# Side-chain substitutions in a minibinder against D,D-heptose 1,7-bisphosphate phosphatase

The target was D,D-heptose 1,7-bisphosphate phosphatase from Bacteroidales.

Target sequence: MDKLNLDKYKYLFLDRDGVINVERPNDYVKNISEFVFIDKTLQAIKMLSSRFERIFIVTNQRGVARGKMSISDLEEVHSYMLSQIEASDGHIDRLYYCTDLTSDSINRKPNVGMAFKALADFPEIEFEKSIMVGNSMSDIEFGNKLGMYTILVGDKYPEGHKIYKNINAHYKNLYKFADSLLKIF

Starting minibinder: MYRFIYSFLKDSGNIKYLTLFVRDEHVELFEERFKEVRESSDYAKRFILTAVKPVDDSDEEVKERLR

Here is the predicted structure of the unmutated complex.
């Protein structure tokens, strides 16, 4: 079993959909009633908050530009999510979202605009000491472009998919990742 | 606060712009760290600083950023 030196990693970047909340197939989370935390995710974020110096959320939210929800709707969902995380003794340093319509946007993952916004806000971060956790190719490409350690969660991709050649680790969910770190200490 | 504007030439030939807002006290460290990122990443090297402009708090992008 090949164990990496995870003490090096001080900064955590999290996708939202499919990592924190249950993904809505072919749809968007548009209000609080549609936002469902993935099982044990609040516990996972609490555990991760004690391990990492900075935790960021980076999320593509095209639904706003497509008229499925307003920016105010999205901000209500995020306020709810963050309040639940705080109530469970977890912490998120900053949330970055992209509402741009086109896949061409420099801020839309796999482009790295949101990571550079985090660097501008927190210039102490180092991407080579950062972990990106996502559930899709765009998340993994985002992390790889900047030399982050990349973690895939979930089982969206079948065995043999090329994504498995481009990640550093794979867990069932965020909680399984967080739990793996506690067993090291 | 300063607006840092970077150009990025996509493989398609299109140029995209990244605007970052940097607080006065962060400018020196940010410039050093961005330079290091560019030096260590072939992808990041493609971001070329185009402009640095002071901003005021009434700017719409600053308002969005500060929310």
């Amino acid at each position: 079993m090949d164990k990496l030196n995870l003490d090096k990693y001080k900064y955590l970047f999290l996708d939202r959909d499919g990592v924190i909340n249950v993904e809505r197939p072919n749809d968007y989370v548009k209000n609080i009633s549609e936002f469902v935390f993935i099982d044990k995710t609040l516990q996972a974020i609490k555990m991760l908050s004690s391990r990492f110096e900075r935790i960021f959320i980076v999320t593509n939210q095209r639904g706003v530009a497509r008229g499925k929800m307003s920016i105010s709707d999205l901000e209500e969902v995020h306020s709810y999510m963050l309040s639940q995380i705080e109530a469970s003794d977890g912490h998120i340093d900053r949330l970055y979202y992209c509402t741009d319509l086109t896949s061409d946007s420099i801020n839309r993952k796999p482009n790295v605009g949101m990571a550079f916004k985090a660097l501008a806000d927190f210039p102490e971060i180092e991407f080579e000491k950062s972990i990106m956790v996502g559930n899709s190719m765009s998340d993994i490409e985002f992390g790889n472009k900047l030399g982050m350690y990349t973690i895939l969660v979930g089982d969206k991709y079948p065995e043999g998919h090329k994504i498995y050649k481009n990640i550093n680790a794979h867990y069932k969910n965020l909680y399984k990742f967080a739990d793996s770190l506690l067993k090291i200490f | 606060m300063y607006r840092f504007i970077y150009s990025f030439l996509k493989d398609s030939g299109n140029i995209k712009y990244l605007t970052l807002f940097v607080r006065d006290e962060h400018v020196e460290l940010f410039e050093e760290r961005f330079k290091e990122v560019r030096e260590s990443s072939d992808y990041a090297k493609r971001f070329i600083l185009t402009a640095v402009k002071p901003v005021d708090d009434s700017d719409e992008e600053v308002k969005e950023r500060l929310r």

All structures were model-generated, and effects on binding were predicted by scoring them, not measured.

## The second strand and its surroundings

The first step introduced L18W and L20V into the binder's second strand, and predicted affinity was lower. W18 kept the leucine's contacts with target I106, G113 and F116 and added a hydrogen bond to N107. The shorter V20 still reached target K117 but lost F116. That lost packing may have outweighed the new bond, although neither substitution was tested alone. The starting design remained the running best.

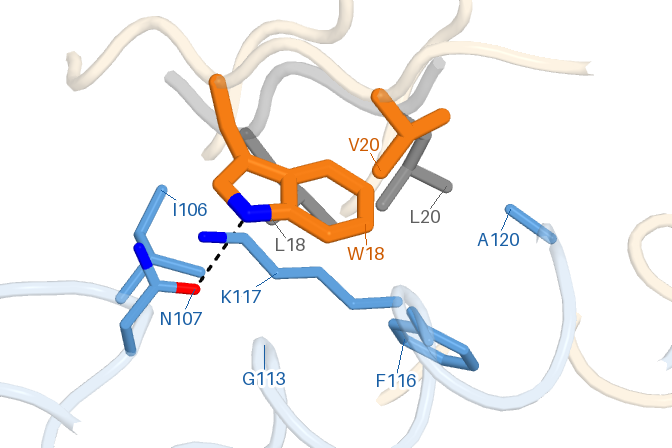
L18W and L20V near target I106, N107, F116 and K117, with old side chains in gray, new ones in orange and target residues in blue. In every panel, a dashed line is a polar contact in that particular model; the text goes by what most predictions agree on, which may be fewer bonds.

Step two combined K16L, H26N and F47K; the modelled interaction became far weaker, and the variant was dropped. Binder K16 had formed a salt bridge with target D104, H26 had rested on target P123, and the loop residue F47 had covered target I106, V112 and F116. No reliable binding geometry emerged. A charged lysine facing that hydrophobic cluster was a plausible cause, but was not isolated.

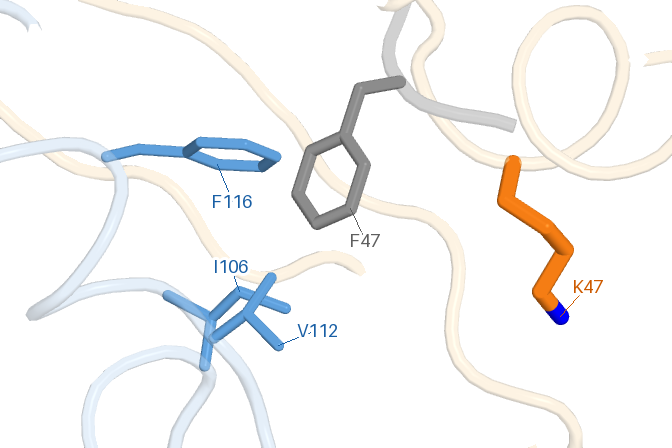
F47K laid onto the earlier pose, beside target I106, V112 and F116.

With L18R and V22A, both in the second strand, the third step proved far inferior by the score and was discarded. The binder could not be placed with confidence. Its V22 had only grazed target A120, whereas L18 had lain across target I106, G113 and F116, so the cost of burying arginine's charge seemed the likelier explanation.

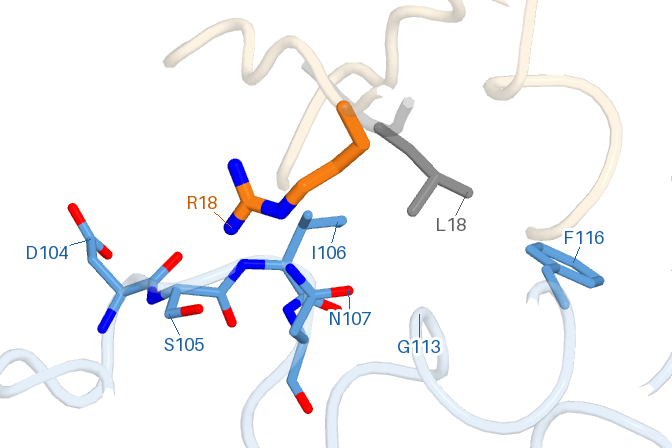
L18R superimposed on the earlier pose, with target I106, G113 and F116.

## The helices and the first strand

Step four made H26L in the first helix and L66F in the second, and predicted affinity was higher. L26 lay against target P123, as the histidine had, while F66 met target R94 from a position previously without a steady contact. Binder F30 also gained P123, although binder K10 lost its salt bridge to target D104 and binder R65 approached the similarly charged target K117. Additional nonpolar packing probably accounted for the gain, and this variant became the running best.

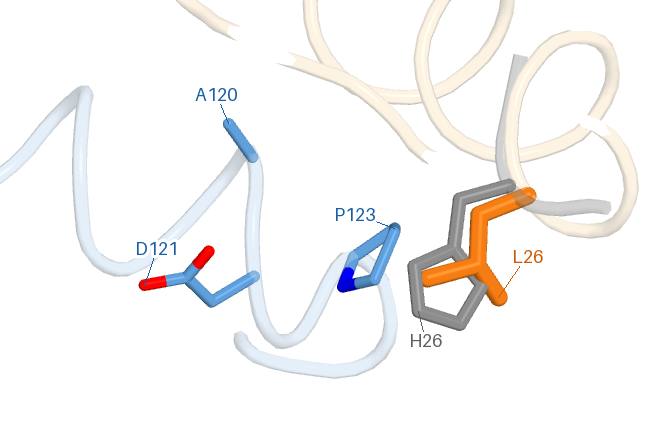
H26L alongside target A120, D121 and P123.

F8M and L26P followed in step five and made the modelled interaction much weaker. The binder adopted a different pose, in which position 8, on its first strand, no longer held target I106, and position 26 no longer held target P123. Proline lacks a backbone amide hydrogen and may have distorted the helix, though losing the aromatic ring could also have mattered. Neither substitution was kept.

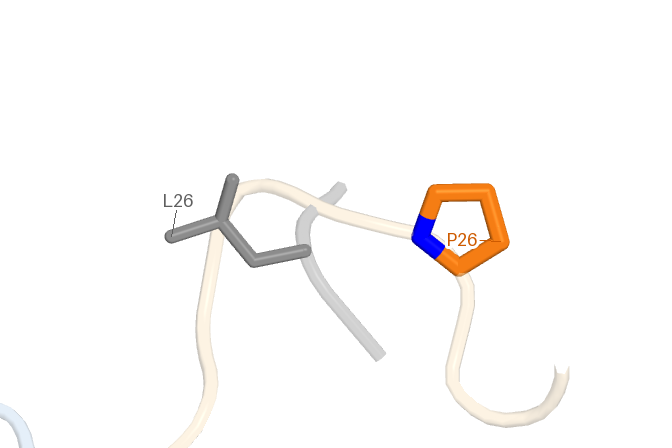
L26P, with the old binder laid onto the new pose and no target residue near enough to draw.

## Around target D104 and I106

The sixth step paired K10D with K16L, giving a design superior by the score. Both lysines had touched target D104, K16 through a salt bridge. Afterwards D10 had no stable partner, while L16 packed against target I106 and binder L18 picked up target G113. Hydrophobic contact may have been worth more here than an ion pair, which must compete with water. The result also suggested that K16L had not been the main problem in step two. Both substitutions entered the running best.

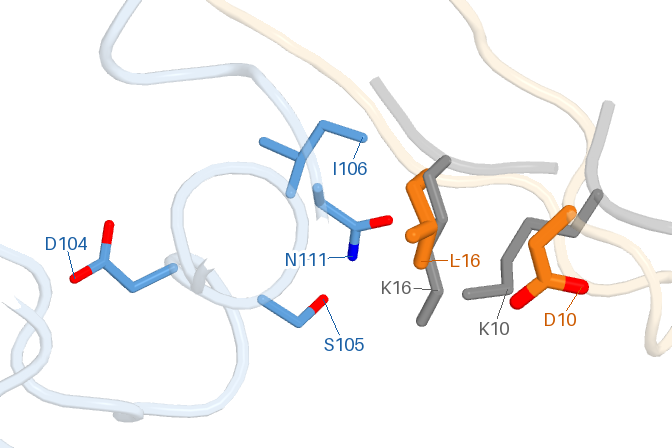
K16L and K10D near target D104, S105, I106 and N111.

In step seven, L16K, E32K and Y43F left predicted affinity essentially unchanged. The restored K16 bridged to target D104 while also touching I106, and binder K32 made no lasting contact. F43 kept the tyrosine's packing against target V112 and K145 but, lacking the hydroxyl, exchanged a hydrogen bond to N111 for simple contact. Unless opposing effects cancelled, neither that hydroxyl nor leucine at position 16 was essential, which cautioned against crediting the preceding gain to K16L alone. The running best stood.

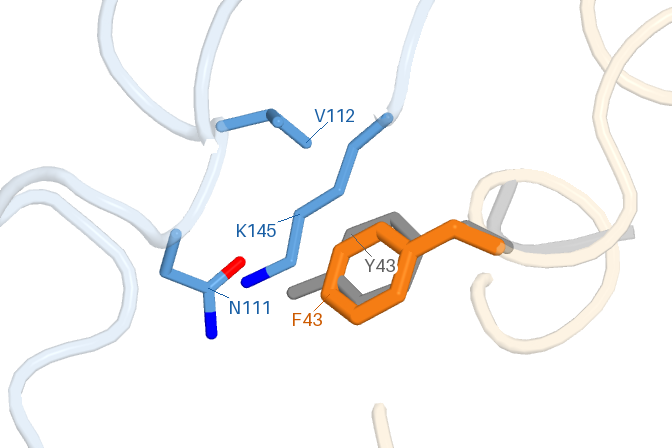
Y43F beside target N111, V112 and K145.

Step eight placed L16F and L18R in the second strand, and predicted affinity was far lower. Both leucines had contacted target I106, with L18 extending to G113 and F116. The variant yielded no trustworthy pose and was set aside. L18R had now accompanied a large loss with two different partners, supporting the inference that this nonpolar surface accommodated arginine poorly.

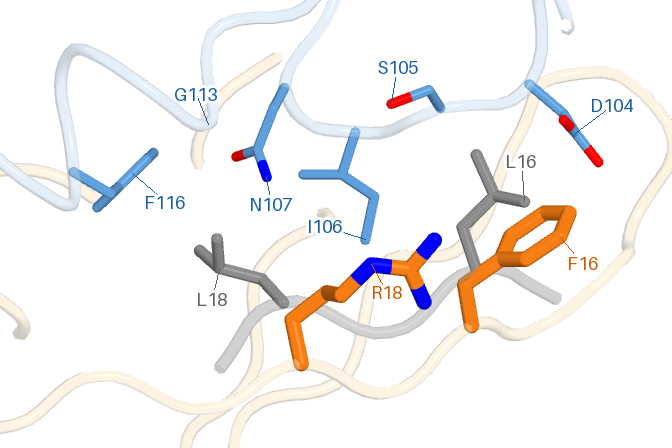
L18R and L16F with target D104, I106, G113 and F116.

## The loop beside target K145 and the flanking helices

Under L29V and A44P, in step nine, the modelled interaction grew far weaker, and the pair was rejected. Binder L29 had packed against target P123, while A44, in the loop, had merely brushed target F116 and L146. With no dependable pose, contacts could not explain the result. Valine's poor helix propensity and proline's restriction of the loop backbone were both possible causes.

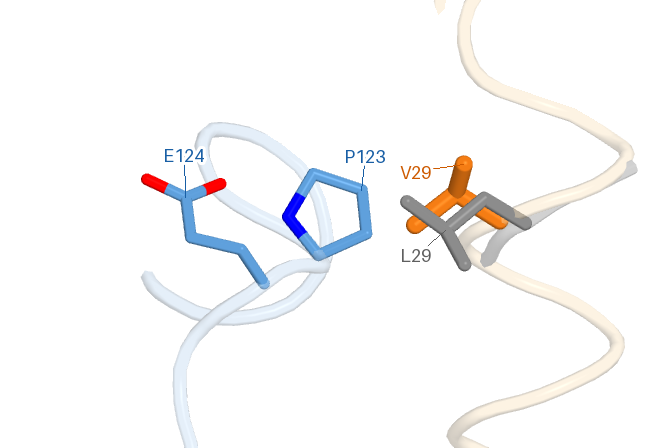
L29V overlaid on the earlier pose, next to target P123 and E124.

The tenth step, comprising L29F, S41G and R65E, was far inferior by the score and left the running best in place. Previously L29 had touched target P123, S41 had hydrogen-bonded to the backbone of target K145, and R65 had formed a salt bridge with target D121 close to R94 and K117. The new binding mode was uncertain. Phenylalanine may have crowded the helix, glycine may have loosened the loop, or glutamate may have been repelled by D121.

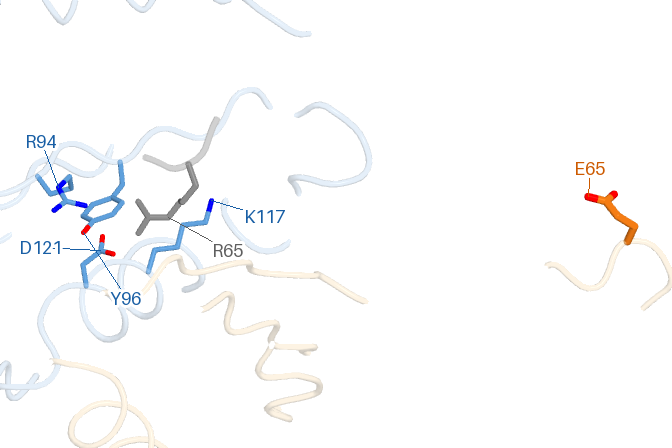
R65E laid onto the earlier pose, among target R94, Y96, K117 and D121.

V22I, S41Q and E64D made up step eleven, which scored about level with the running best and was not carried forward. I22 packed more fully against target A120, and Q41 traded the bond to target K145 for one to E128 and contact with L146. Binder D64, like the glutamate, had no regular partner. Meanwhile, binder R65 lost both its salt bridge to target D121 and its proximity to the positive R94 and K117. Gains and losses may have offset each other.

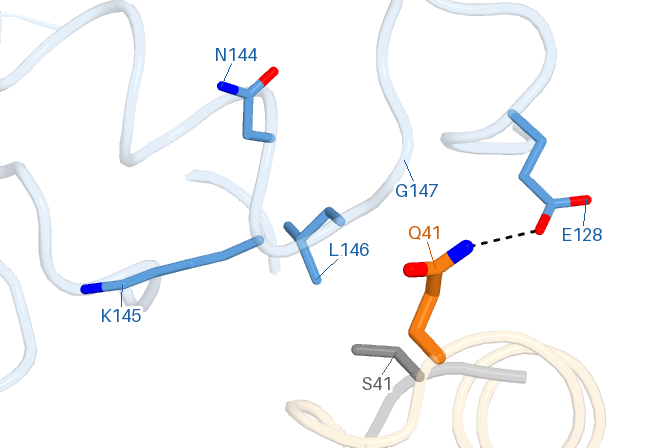
S41Q near target E128, K145 and L146.

Step twelve introduced F4Y, D59S and R65Y, and the modelled interaction became stronger. Binder positions 4 and 59 had no persistent target contact before or after. Y65, in the second helix, gave up the salt bridge to target D121 but packed against K117, and binder R67 gained contact with target I71. A neutral ring can lie along a lysine's aliphatic chain without charge repulsion, which offered one explanation, although indirect effects of the other substitutions could not be excluded. All three joined the running best.

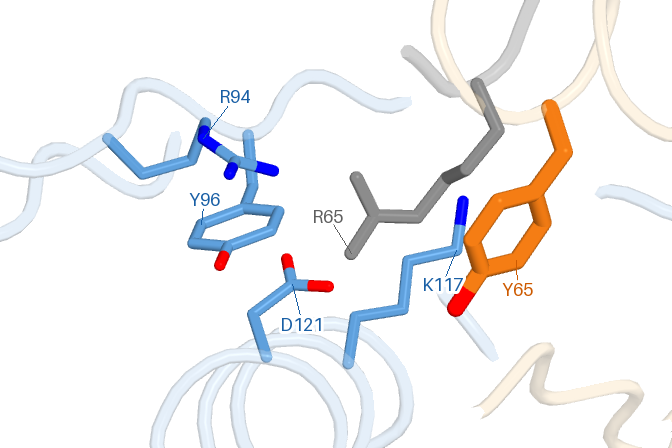
R65Y among target R94, Y96, K117 and D121.

## The first helix, its loop and the C-terminus

Step thirteen brought F34Y, V37I and R67Y, and predicted affinity was lower. In the first helix, Y34 kept target F116 but lost L119, while I37 kept target F127 and exchanged F116 for L119. The terminal R67 had packed against target I71 and formed a salt bridge with E75; tyrosine only skimmed target E75 and Y97. Binder S41 also lost its hydrogen bond to target K145. These missing polar interactions may explain the decline, and the variant was not retained.

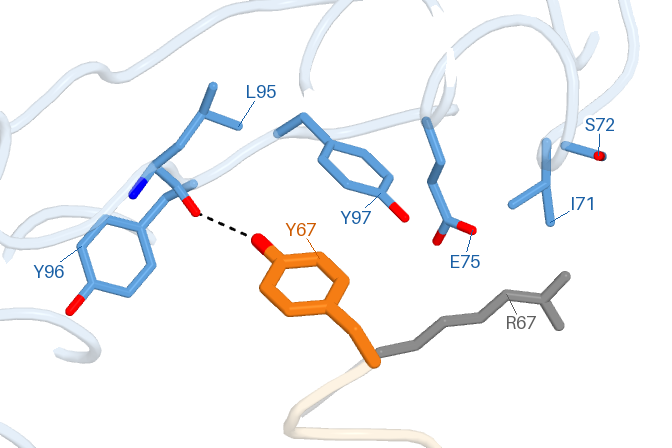
R67Y beside target I71, E75 and Y97.

F21L and S41L, in step fourteen, produced a much weaker modelled interaction and were discarded. No credible pose was obtained. F21 had scarcely reached target A120, so any role it played may have been within the binder's own fold. At position 41, leucine could supply neither serine's side-chain hydrogen bond nor the alternative that glutamine had made.

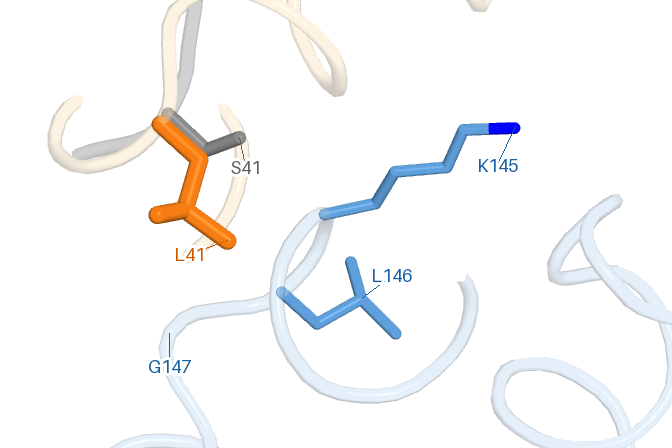
S41L superimposed on the earlier pose, near target K145, L146 and G147.

Step fifteen combined R33H, V37P and R67H and was far inferior by the score, so the running best was unchanged. R33 had made only glancing contacts around target L119 and E126, but V37 had packed against target F116 and F127, and R67 had paired with target E75. The variant's placement was unresolved. Proline may have disrupted the first helix, and a shorter, mostly neutral histidine would be a poor replacement in the terminal salt bridge.

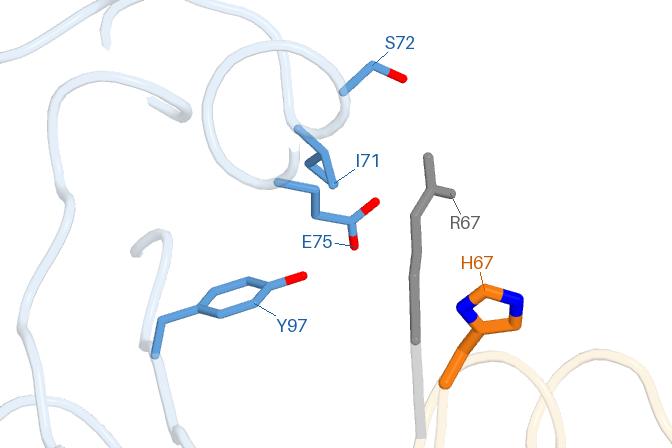
R67H overlaid on the earlier pose, with target I71, S72, E75 and Y97.

## The interface as a whole

The best design overall came from step twelve and carried F4Y, K10D, K16L, H26L, D59S, R65Y and L66F. Its predicted affinity was far higher than that of the starting design, and its interface was modelled with confidence.

Final sequence: MYRYIYSFLDDSGNILYLTLFVRDELVELFEERFKEVRESSDYAKRFILTAVKPVDDSSEEVKEYFR

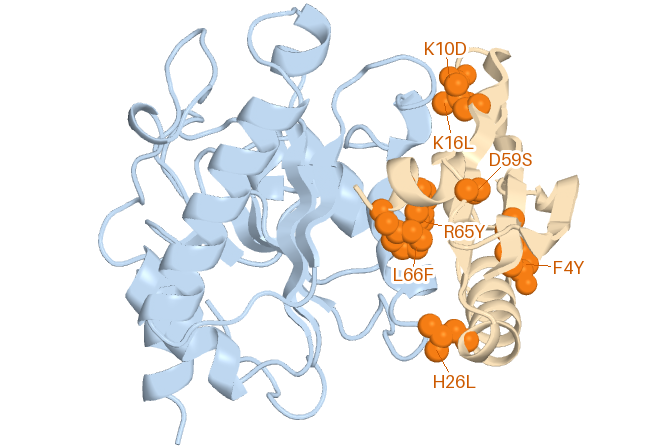
The final complex, with the target in pale blue, the binder in pale orange and side chains that differ from the start as orange spheres.

The predictions favored a broad hydrophobic binder face over target I106, F116 and P123. Aromatic or aliphatic side chains at binder F8, L16, L18 and F47 covered I106, although lysine appeared tolerable at position 16. Binder L18, L20, F34, V37 and F47 surrounded F116, and binder L26, L29 and F30 gathered around P123. At the margins, the preferred binder had an aromatic ring at position 43 against target V112 and K145, a hydrogen-bonding side chain at 41, a neutral aromatic at 65 beside target K117, and arginine at 67 opposite target E75.

The predictions disfavored positive charge at binder positions 18 and 47, proline at 26, 37 and 44, glycine or leucine at 41, and loss of the terminal arginine. Because substitutions always came in groups, each of these preferences remained an inference.